A nanobody against a DUF2188 domain-containing protein: sequence changes at the interface

The target is a DUF2188 domain-containing protein from Alphaproteobacteria, and the sequence used here may be one domain of it. The binder is a nanobody of 122 residues. Every structure and every binding outcome below is computed by a structure prediction model, not measured, so whether any of these designs really binds is unknown. Residues are numbered sequentially along each chain.

Target sequence: MQLEDSEMAQKGQHVVPSGGKWAVRRSGAERASGVFSTQEEAVSRARELAKTQGTELYIHGRDGRIRERSSYGKDPYPPKG

Starting nanobody sequence: QVQLQESGGGLVQAGGSLRLSCAKSGRSSSIFAMGWFRQAPGKEREFVAAIYWGINNTNYADSVKGRFTILRDKGMNTAYLQMNSLEPEDTAVYYCAAMRLPRGYPGEYDFWGQGTQVTVSS

The predicted pose of the binder on its target:
Amino acid sequence: MQLEDSEMAQKGQHVVPSGGKWAVRRSGAERASGVFSTQEEAVSRARELAKTQGTELYIHGRDGRIRERSSYGKDPYPPKG
Amino acid sequence: QVQLQESGGGLVQAGGSLRLSCAKSGRSSSIFAMGWFRQAPGKEREFVAAIYWGINNTNYADSVKGRFTILRDKGMNTAYLQMNSLEPEDTAVYYCAAMRLPRGYPGEYDFWGQGTQVTVSS
């Protein structure tokens, strides 16, 4: 059995909607690292963490889509290029 | 090829409950998220709810928050939408959708089911 891919897909820092607020979660973490009233605050915190740890930043939209991905280390999924 | 199959739609009276299921089948794929969308006659398709694999997080449209719950089965590629306190305005075709791992680009919902009708009578 393979755990299909969710663990690989989740590496990095994620900004996700959380009720009427925005949460920052590290991939695989049980709890959010922080919850913020605005997306801008959450993005700022998540970017700081991703830069410090040399990982990915994923920004989720309220419409269920991933709006942005940024890499701050060795990019495991480089842009086509 | 990934296929999505919705089930659980039907006719229900206002105030009632329904549970929709979406089963993923076909060849293995890297699924990052699954979501529910709906389209009422004469309206554009709108987002209802999403669940993201691996981070155990959910997102809901404001119109359904507190009434609908999206769930998943860890051992199966299945998502559920529990719909409580249904109102006539919830009447729509409900579509399940799935998003693969974003590879270098923002993610999009690449796979869609055929839809299941939910009708809420007053």

The starting design sits on a mixed strand and loop surface of the target that is rich in arginine and histidine. From CDR1, the binder's F32 lies against the target's Q10, H14, H60 and I66. From CDR2, I55 covers H14, N57 meets V16, and Y52 rests on H60 and G64. CDR3 supplies a salt bridge from E108 to the target's R65, a backbone pairing between G107 and I66, and Y109, which contacts G64 and R65. The framework residue F47 adds contact with R62, D63 and G64. This design is the first reference; each candidate is compared with the reference current at that point and replaces it only if it ranks better.

The first candidate carries the swap P102L in CDR3, where the binder's P102 packs against the target's I66. By the model, it is more likely to bind than the starting design, and it becomes the reference. L102 itself makes only a marginal contact with E7. The whole pose shifts, with the neighbouring L101 now meeting Y58 while M99 loses R65. The contacts of L102 do not explain the gain.

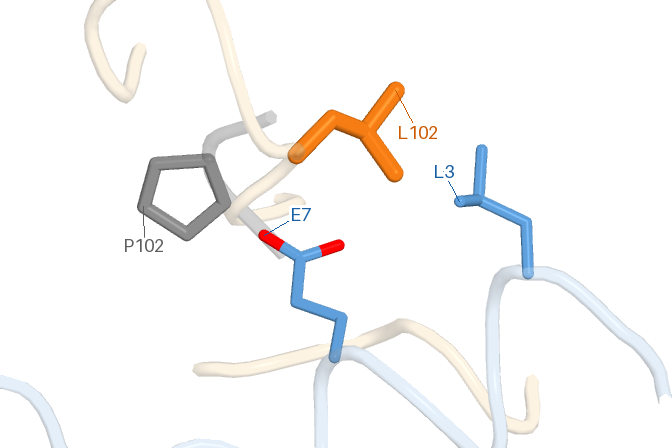
Close-up of P102L with the old binder laid onto the new pose, showing the old side chain in gray, the new one in orange, and the target's L3 and E7 in blue. The close-ups each come from a single predicted structure, whose polar contacts are dashed; the discussion ignores those that don't recur across predictions.

The next candidate combines I55D in CDR2 with Y105F in CDR3. The binder's I55 packs on the target's H14 and forms a backbone hydrogen bond to R25, while Y105 only grazes R69. Predicted affinity is far lower, and the reference stays. The model no longer places the binder with confidence, so no new contacts can be read. Exchanging a greasy side chain for a small charged one at 55 may be part of the cause, though the two swaps are not separated here.

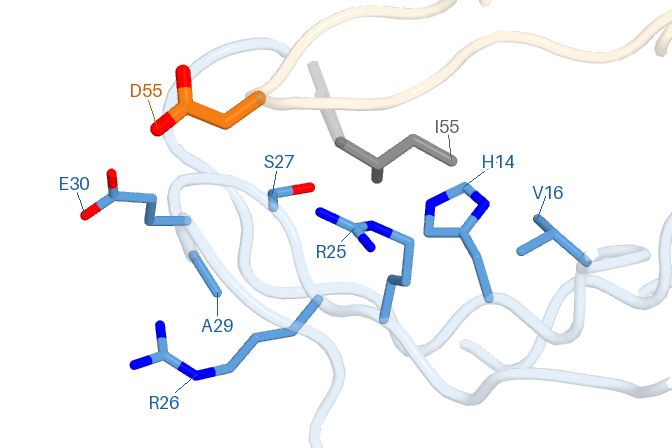
Close-up of I55D laid onto the earlier design's pose, with the target's H14, V16, R25, R26, S27, A29 and E30.

Another pair follows: Y52L in CDR2 and P106G in CDR3. In the reference, Y52 packs on the target's H60 and its side chain hydrogen-bonds to the backbone of G64; P106 has no steady contact. This candidate ranks better and is carried forward. L52 keeps its packing on H60 and lies on G64 without the hydrogen bond, while the backbone of G106 now bonds to R69. Nearby, M99 exchanges I66 for G64 and R65, F47 moves from G64 to R62, and Y109 loses its bond to the backbone of G64. Glycine's greater backbone freedom may help at 106, but the pair shares the credit.

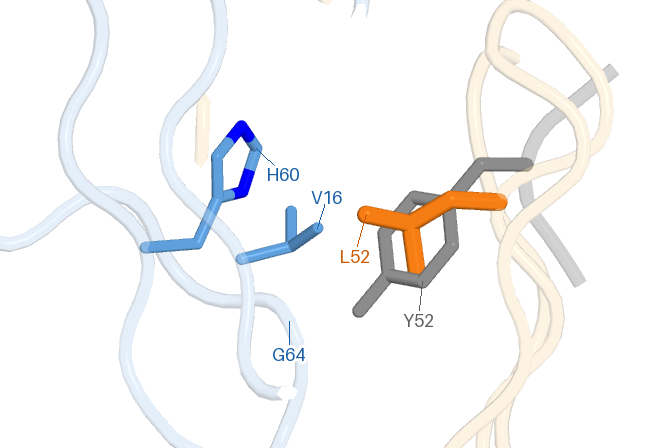
Close-up of Y52L, with the target's V16, H60 and G64.

I55Y returns to the CDR2 position that packs on the target's H14 and bonds through its backbone to R25. By the model, the candidate is far less likely to bind, and the reference is unchanged. Again there is no trustworthy placement from which to read contacts. Tyrosine is larger than isoleucine and carries a polar group, so it may simply not suit the space that I55 fills.

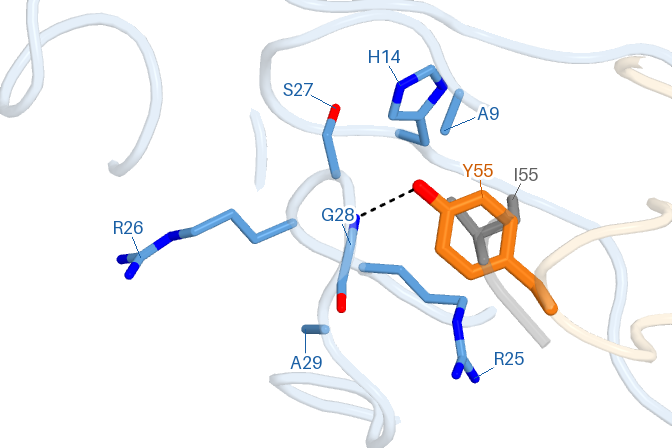
Close-up of I55Y, with the target's A9, H14, R25, R26, S27, G28 and A29.

Two neighbours in CDR2 change together in the next candidate, N56Y and N57T. The binder's N56 offers a backbone hydrogen bond to the target's R25, and N57 packs on V16 and R25. Predicted affinity is higher, and this version becomes the reference. Y56 now spreads over G28, A29 and E30, while T57 keeps V16 and hydrogen-bonds to R25 through its side chain. I55 also gains packing on R25, and the side chain of N59 trades the backbone of R62 for that of P17. The broad aromatic ring of Y56 plausibly adds contact area, although the contribution of each swap remains unresolved.

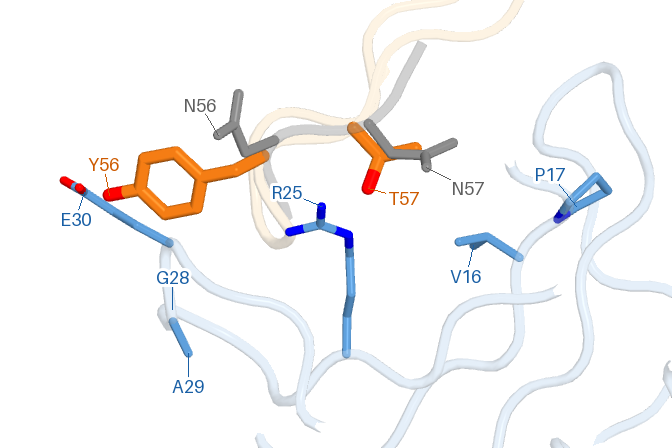
Close-up of N56Y and N57T, with the target's V16, P17, R25, G28, A29 and E30.

G106H tests the CDR3 glycine whose backbone bonds to the target's R69. The candidate ranks worse, so the reference holds. H106 loses that bond and just brushes I66; the pose shifts, and the framework residue F37 picks up packing on R65. A likely reason is that a bulky side chain is poorly accommodated where glycine has none.

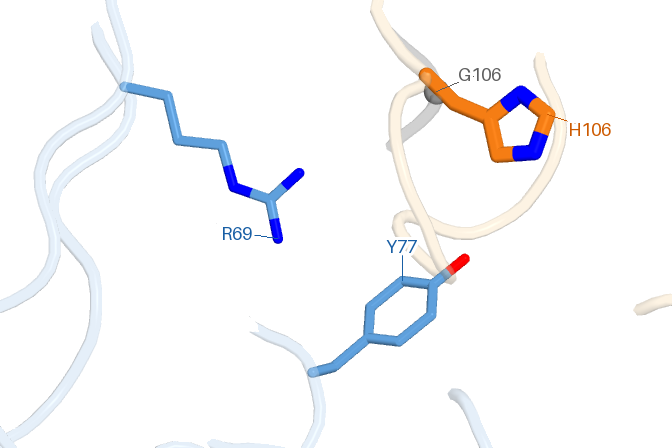
Close-up of G106H, with the target's R69 and Y77.

L52G strips the side chain from the CDR2 residue that packs on the target's H60 and G64. The predicted loss is large, and the candidate is set aside. The model gives no confident arrangement of the two chains. Since glycine has no side chain to cover H60, the missing hydrophobic contact is a reasonable suspect.

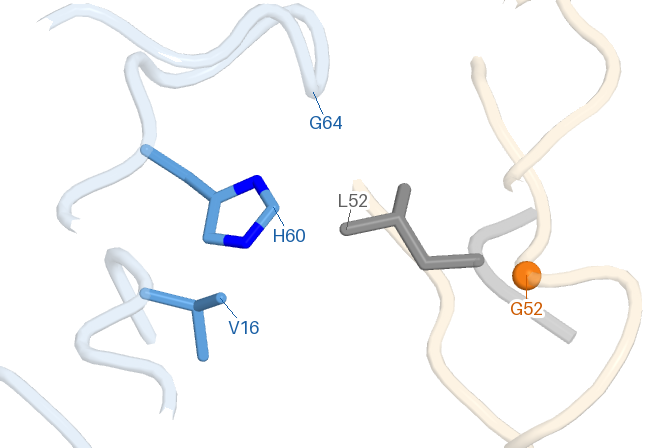
Close-up of L52G laid onto the earlier design's pose, with the target's V16, H60 and G64.

The following candidate joins F32M in CDR1 to Y105N in CDR3. F32 packs on the target's H14 and H60, and the backbone of Y105 bonds to R69. This candidate is less likely to bind, by the model, and the reference remains. M32 keeps only a slight touch on H60, and N105 only a slight one on R69, without the backbone bond. In the shifted pose, T57 loses its hydrogen bond to R25 and the binder's D62 loses its salt bridge with R62, while L101 gains M8. Losing the flat aromatic face of F32 may hurt, but Y105N could be equally responsible.

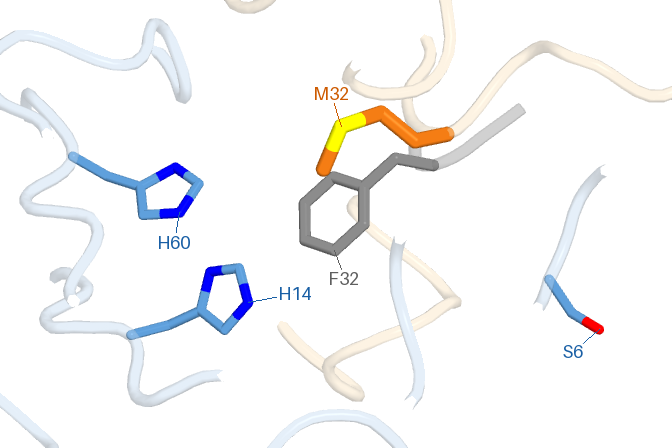
Close-up of F32M, with the target's S6, H14 and H60.

With Y109L, the change falls on a CDR3 tyrosine whose side chain hydrogen-bonds to the backbone of the target's D63 and packs on R65. Predicted affinity drops sharply; the reference is kept. No reliable pose remains to show what L109 does. Leucine cannot make a side-chain hydrogen bond, which probably contributes to the loss.

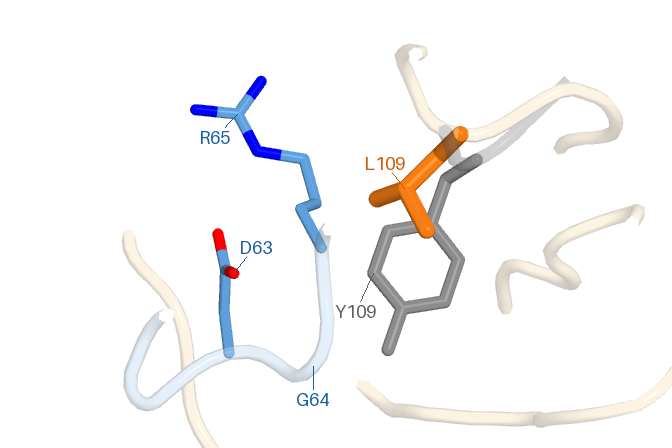
Close-up of Y109L laid onto the earlier design's pose, with the target's D63, G64 and R65.

S28N lies in CDR1, where the binder's S28 comes only marginally near the target's D5. The candidate ranks level with the reference, which is retained. N28 makes no steady contact at all, consistent with a position at the edge of the interface where one small polar residue can replace another.

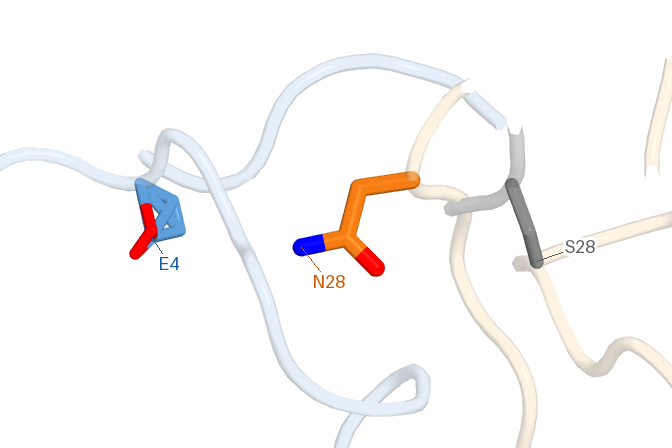
Close-up of S28N, with the target's E4.

I31V in CDR1 is paired with L102I in CDR3. The binder's I31 has no steady contact with the target, and L102 lightly touches Q10, Y58 and R69. The model sees essentially no difference, and the reference is not replaced. V31 still touches nothing steadily, and I102 keeps faint contact with Q10 and R69. Both swaps preserve hydrophobic character at places that bear little of the interface, which may be why they pass unnoticed.

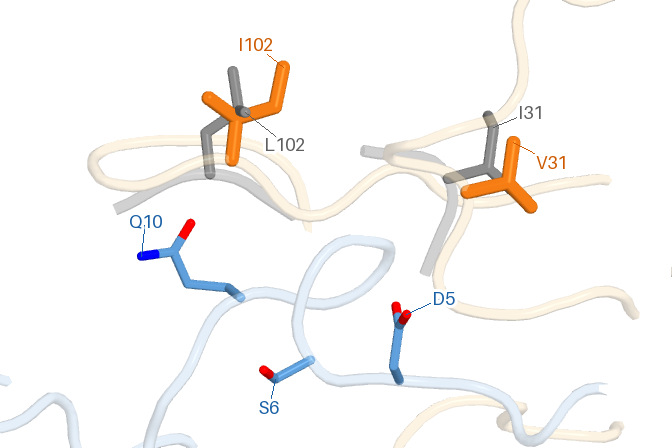
Close-up of I31V and L102I, with the target's D5, S6 and Q10.

A50V and Y56F, both in CDR2, come next. A50 barely reaches the target's D63, while Y56 covers G28, A29 and E30. Predicted affinity is unchanged within the model's resolution, and the reference stands. V50 now packs on D63, and F56 holds all three of the contacts Y56 had. R103 gains D75, but L52 loses G64. The ring of residue 56 seems to matter more than its hydroxyl, with the caution that A50V could mask a small effect.

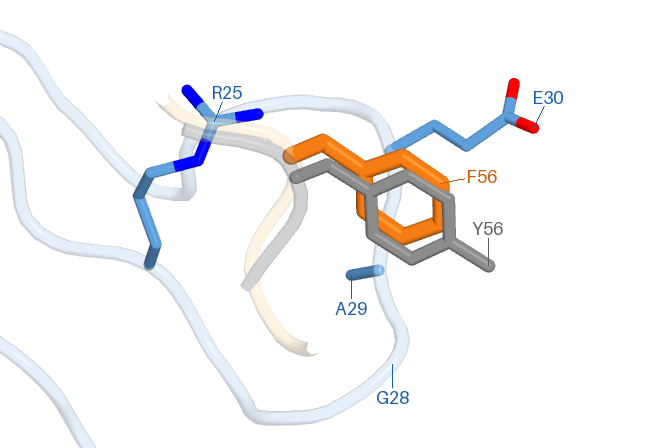
Close-up of Y56F, with the target's R25, G28, A29 and E30.

G106D and G107W alter adjacent CDR3 glycines. The backbone of G106 bonds to the target's R69, and that of G107 pairs with the backbone of I66. This candidate ranks far worse and is not adopted. D106 finds no steady partner; W107 packs on I66 and R69, but both backbone bonds are gone. The pose shifts, and I55 loses R25, N59 loses the backbone of P17, and M99 loses G64. The added bulk probably disturbs this close backbone contact, though the swaps cannot be judged separately.

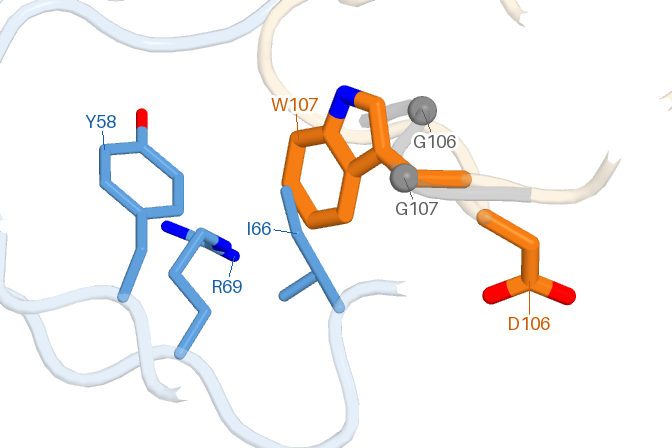
Close-up of G106D and G107W, with the target's Y58, I66 and R69.

I55P and T57P place two prolines in CDR2. I55 packs on the target's H14 and R25 and bonds to R25 through its backbone; T57 packs on V16 and hydrogen-bonds to R25. By the model, binding becomes far less likely, and the reference stays in place. No confident pose survives for comparison. Proline's rigidity may disrupt the loop, but the data do not say which of the two does the damage.

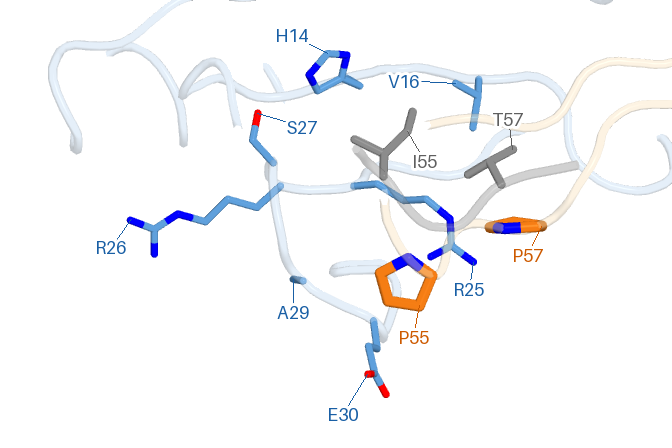
Close-up of I55P and T57P laid onto the earlier design's pose, with the target's H14, V16, R25, R26, S27, A29 and E30.

L102T puts a smaller, more polar side chain at the CDR3 position that skims the target's Q10, Y58 and R69. The candidate ranks about equal to the reference, which is kept. T102 has no steady contact, and N59 loses its bond to the backbone of P17. So little rests on residue 102 that its identity may matter only weakly here.

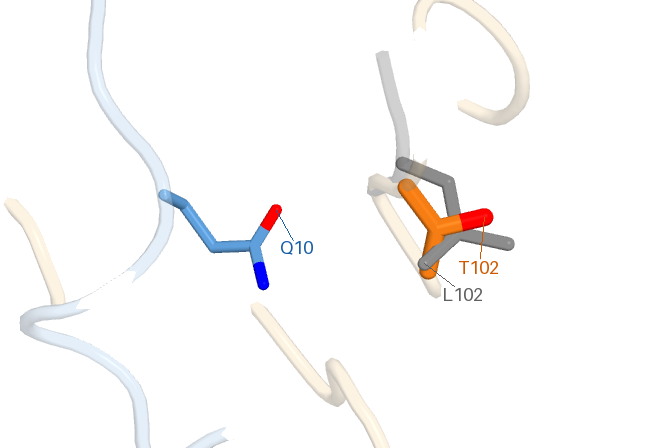
Close-up of L102T, with the target's Q10.

S30G removes the CDR1 side chain that lightly touches the target's D5 and M8. Predicted affinity is about the same, and the reference is not displaced. G30 just reaches S6, and N59 again loses the backbone of P17. A contact this slight leaves little to lose.

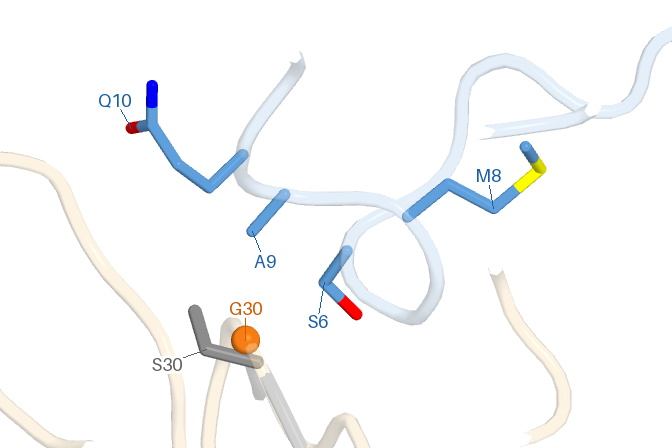
Close-up of S30G, with the target's S6, M8, A9 and Q10.

The best design overall is therefore the one that gained N56Y and N57T, on top of P102L, Y52L and P106G. It ranks far better than the starting design, although its predicted interface is only moderately confident.

Final nanobody sequence: QVQLQESGGGLVQAGGSLRLSCAKSGRSSSIFAMGWFRQAPGKEREFVAAILWGIYTTNYADSVKGRFTILRDKGMNTAYLQMNSLEPEDTAVYYCAAMRLLRGYGGEYDFWGQGTQVTVSS

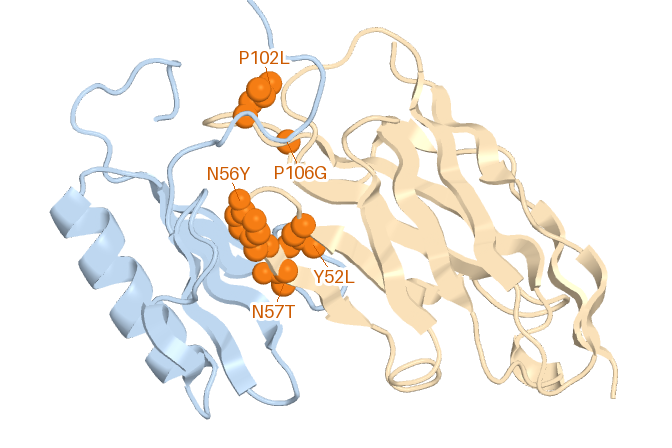
The whole final complex, with the target in pale blue, the binder in pale orange, and the side chains that differ from the start as orange spheres.

For this target, the predictions favor a binder whose CDR2 is anchored by isoleucine at 55, against H14 and R25. Aspartate, tyrosine and proline all fare far worse there, although only tyrosine was tried alone. Position 52 needs a side chain over H60 and G64: leucine serves, and glycine does not. An aromatic residue at 56 suits G28, A29 and E30, and threonine at 57 fits beside V16 and R25, though the two arrived together. In CDR3, tyrosine at 109 is strongly favored over leucine, for its contacts with D63 and R65. Glycine at 106 is favored over histidine, and bulk across 106 and 107 is best avoided, since their backbones meet R69 and I66. Phenylalanine at 32, over H14 and H60, looks worth keeping, but its evidence is tied to a change at 105. The acidic residues D62 and E108 form salt bridges with R62 and R65 in the final model; neither was varied, so keeping them is a sensible default rather than a tested lesson. Positions 28, 30 and 102 tolerate the changes tried from the final design, and offer little leverage for improving predicted affinity.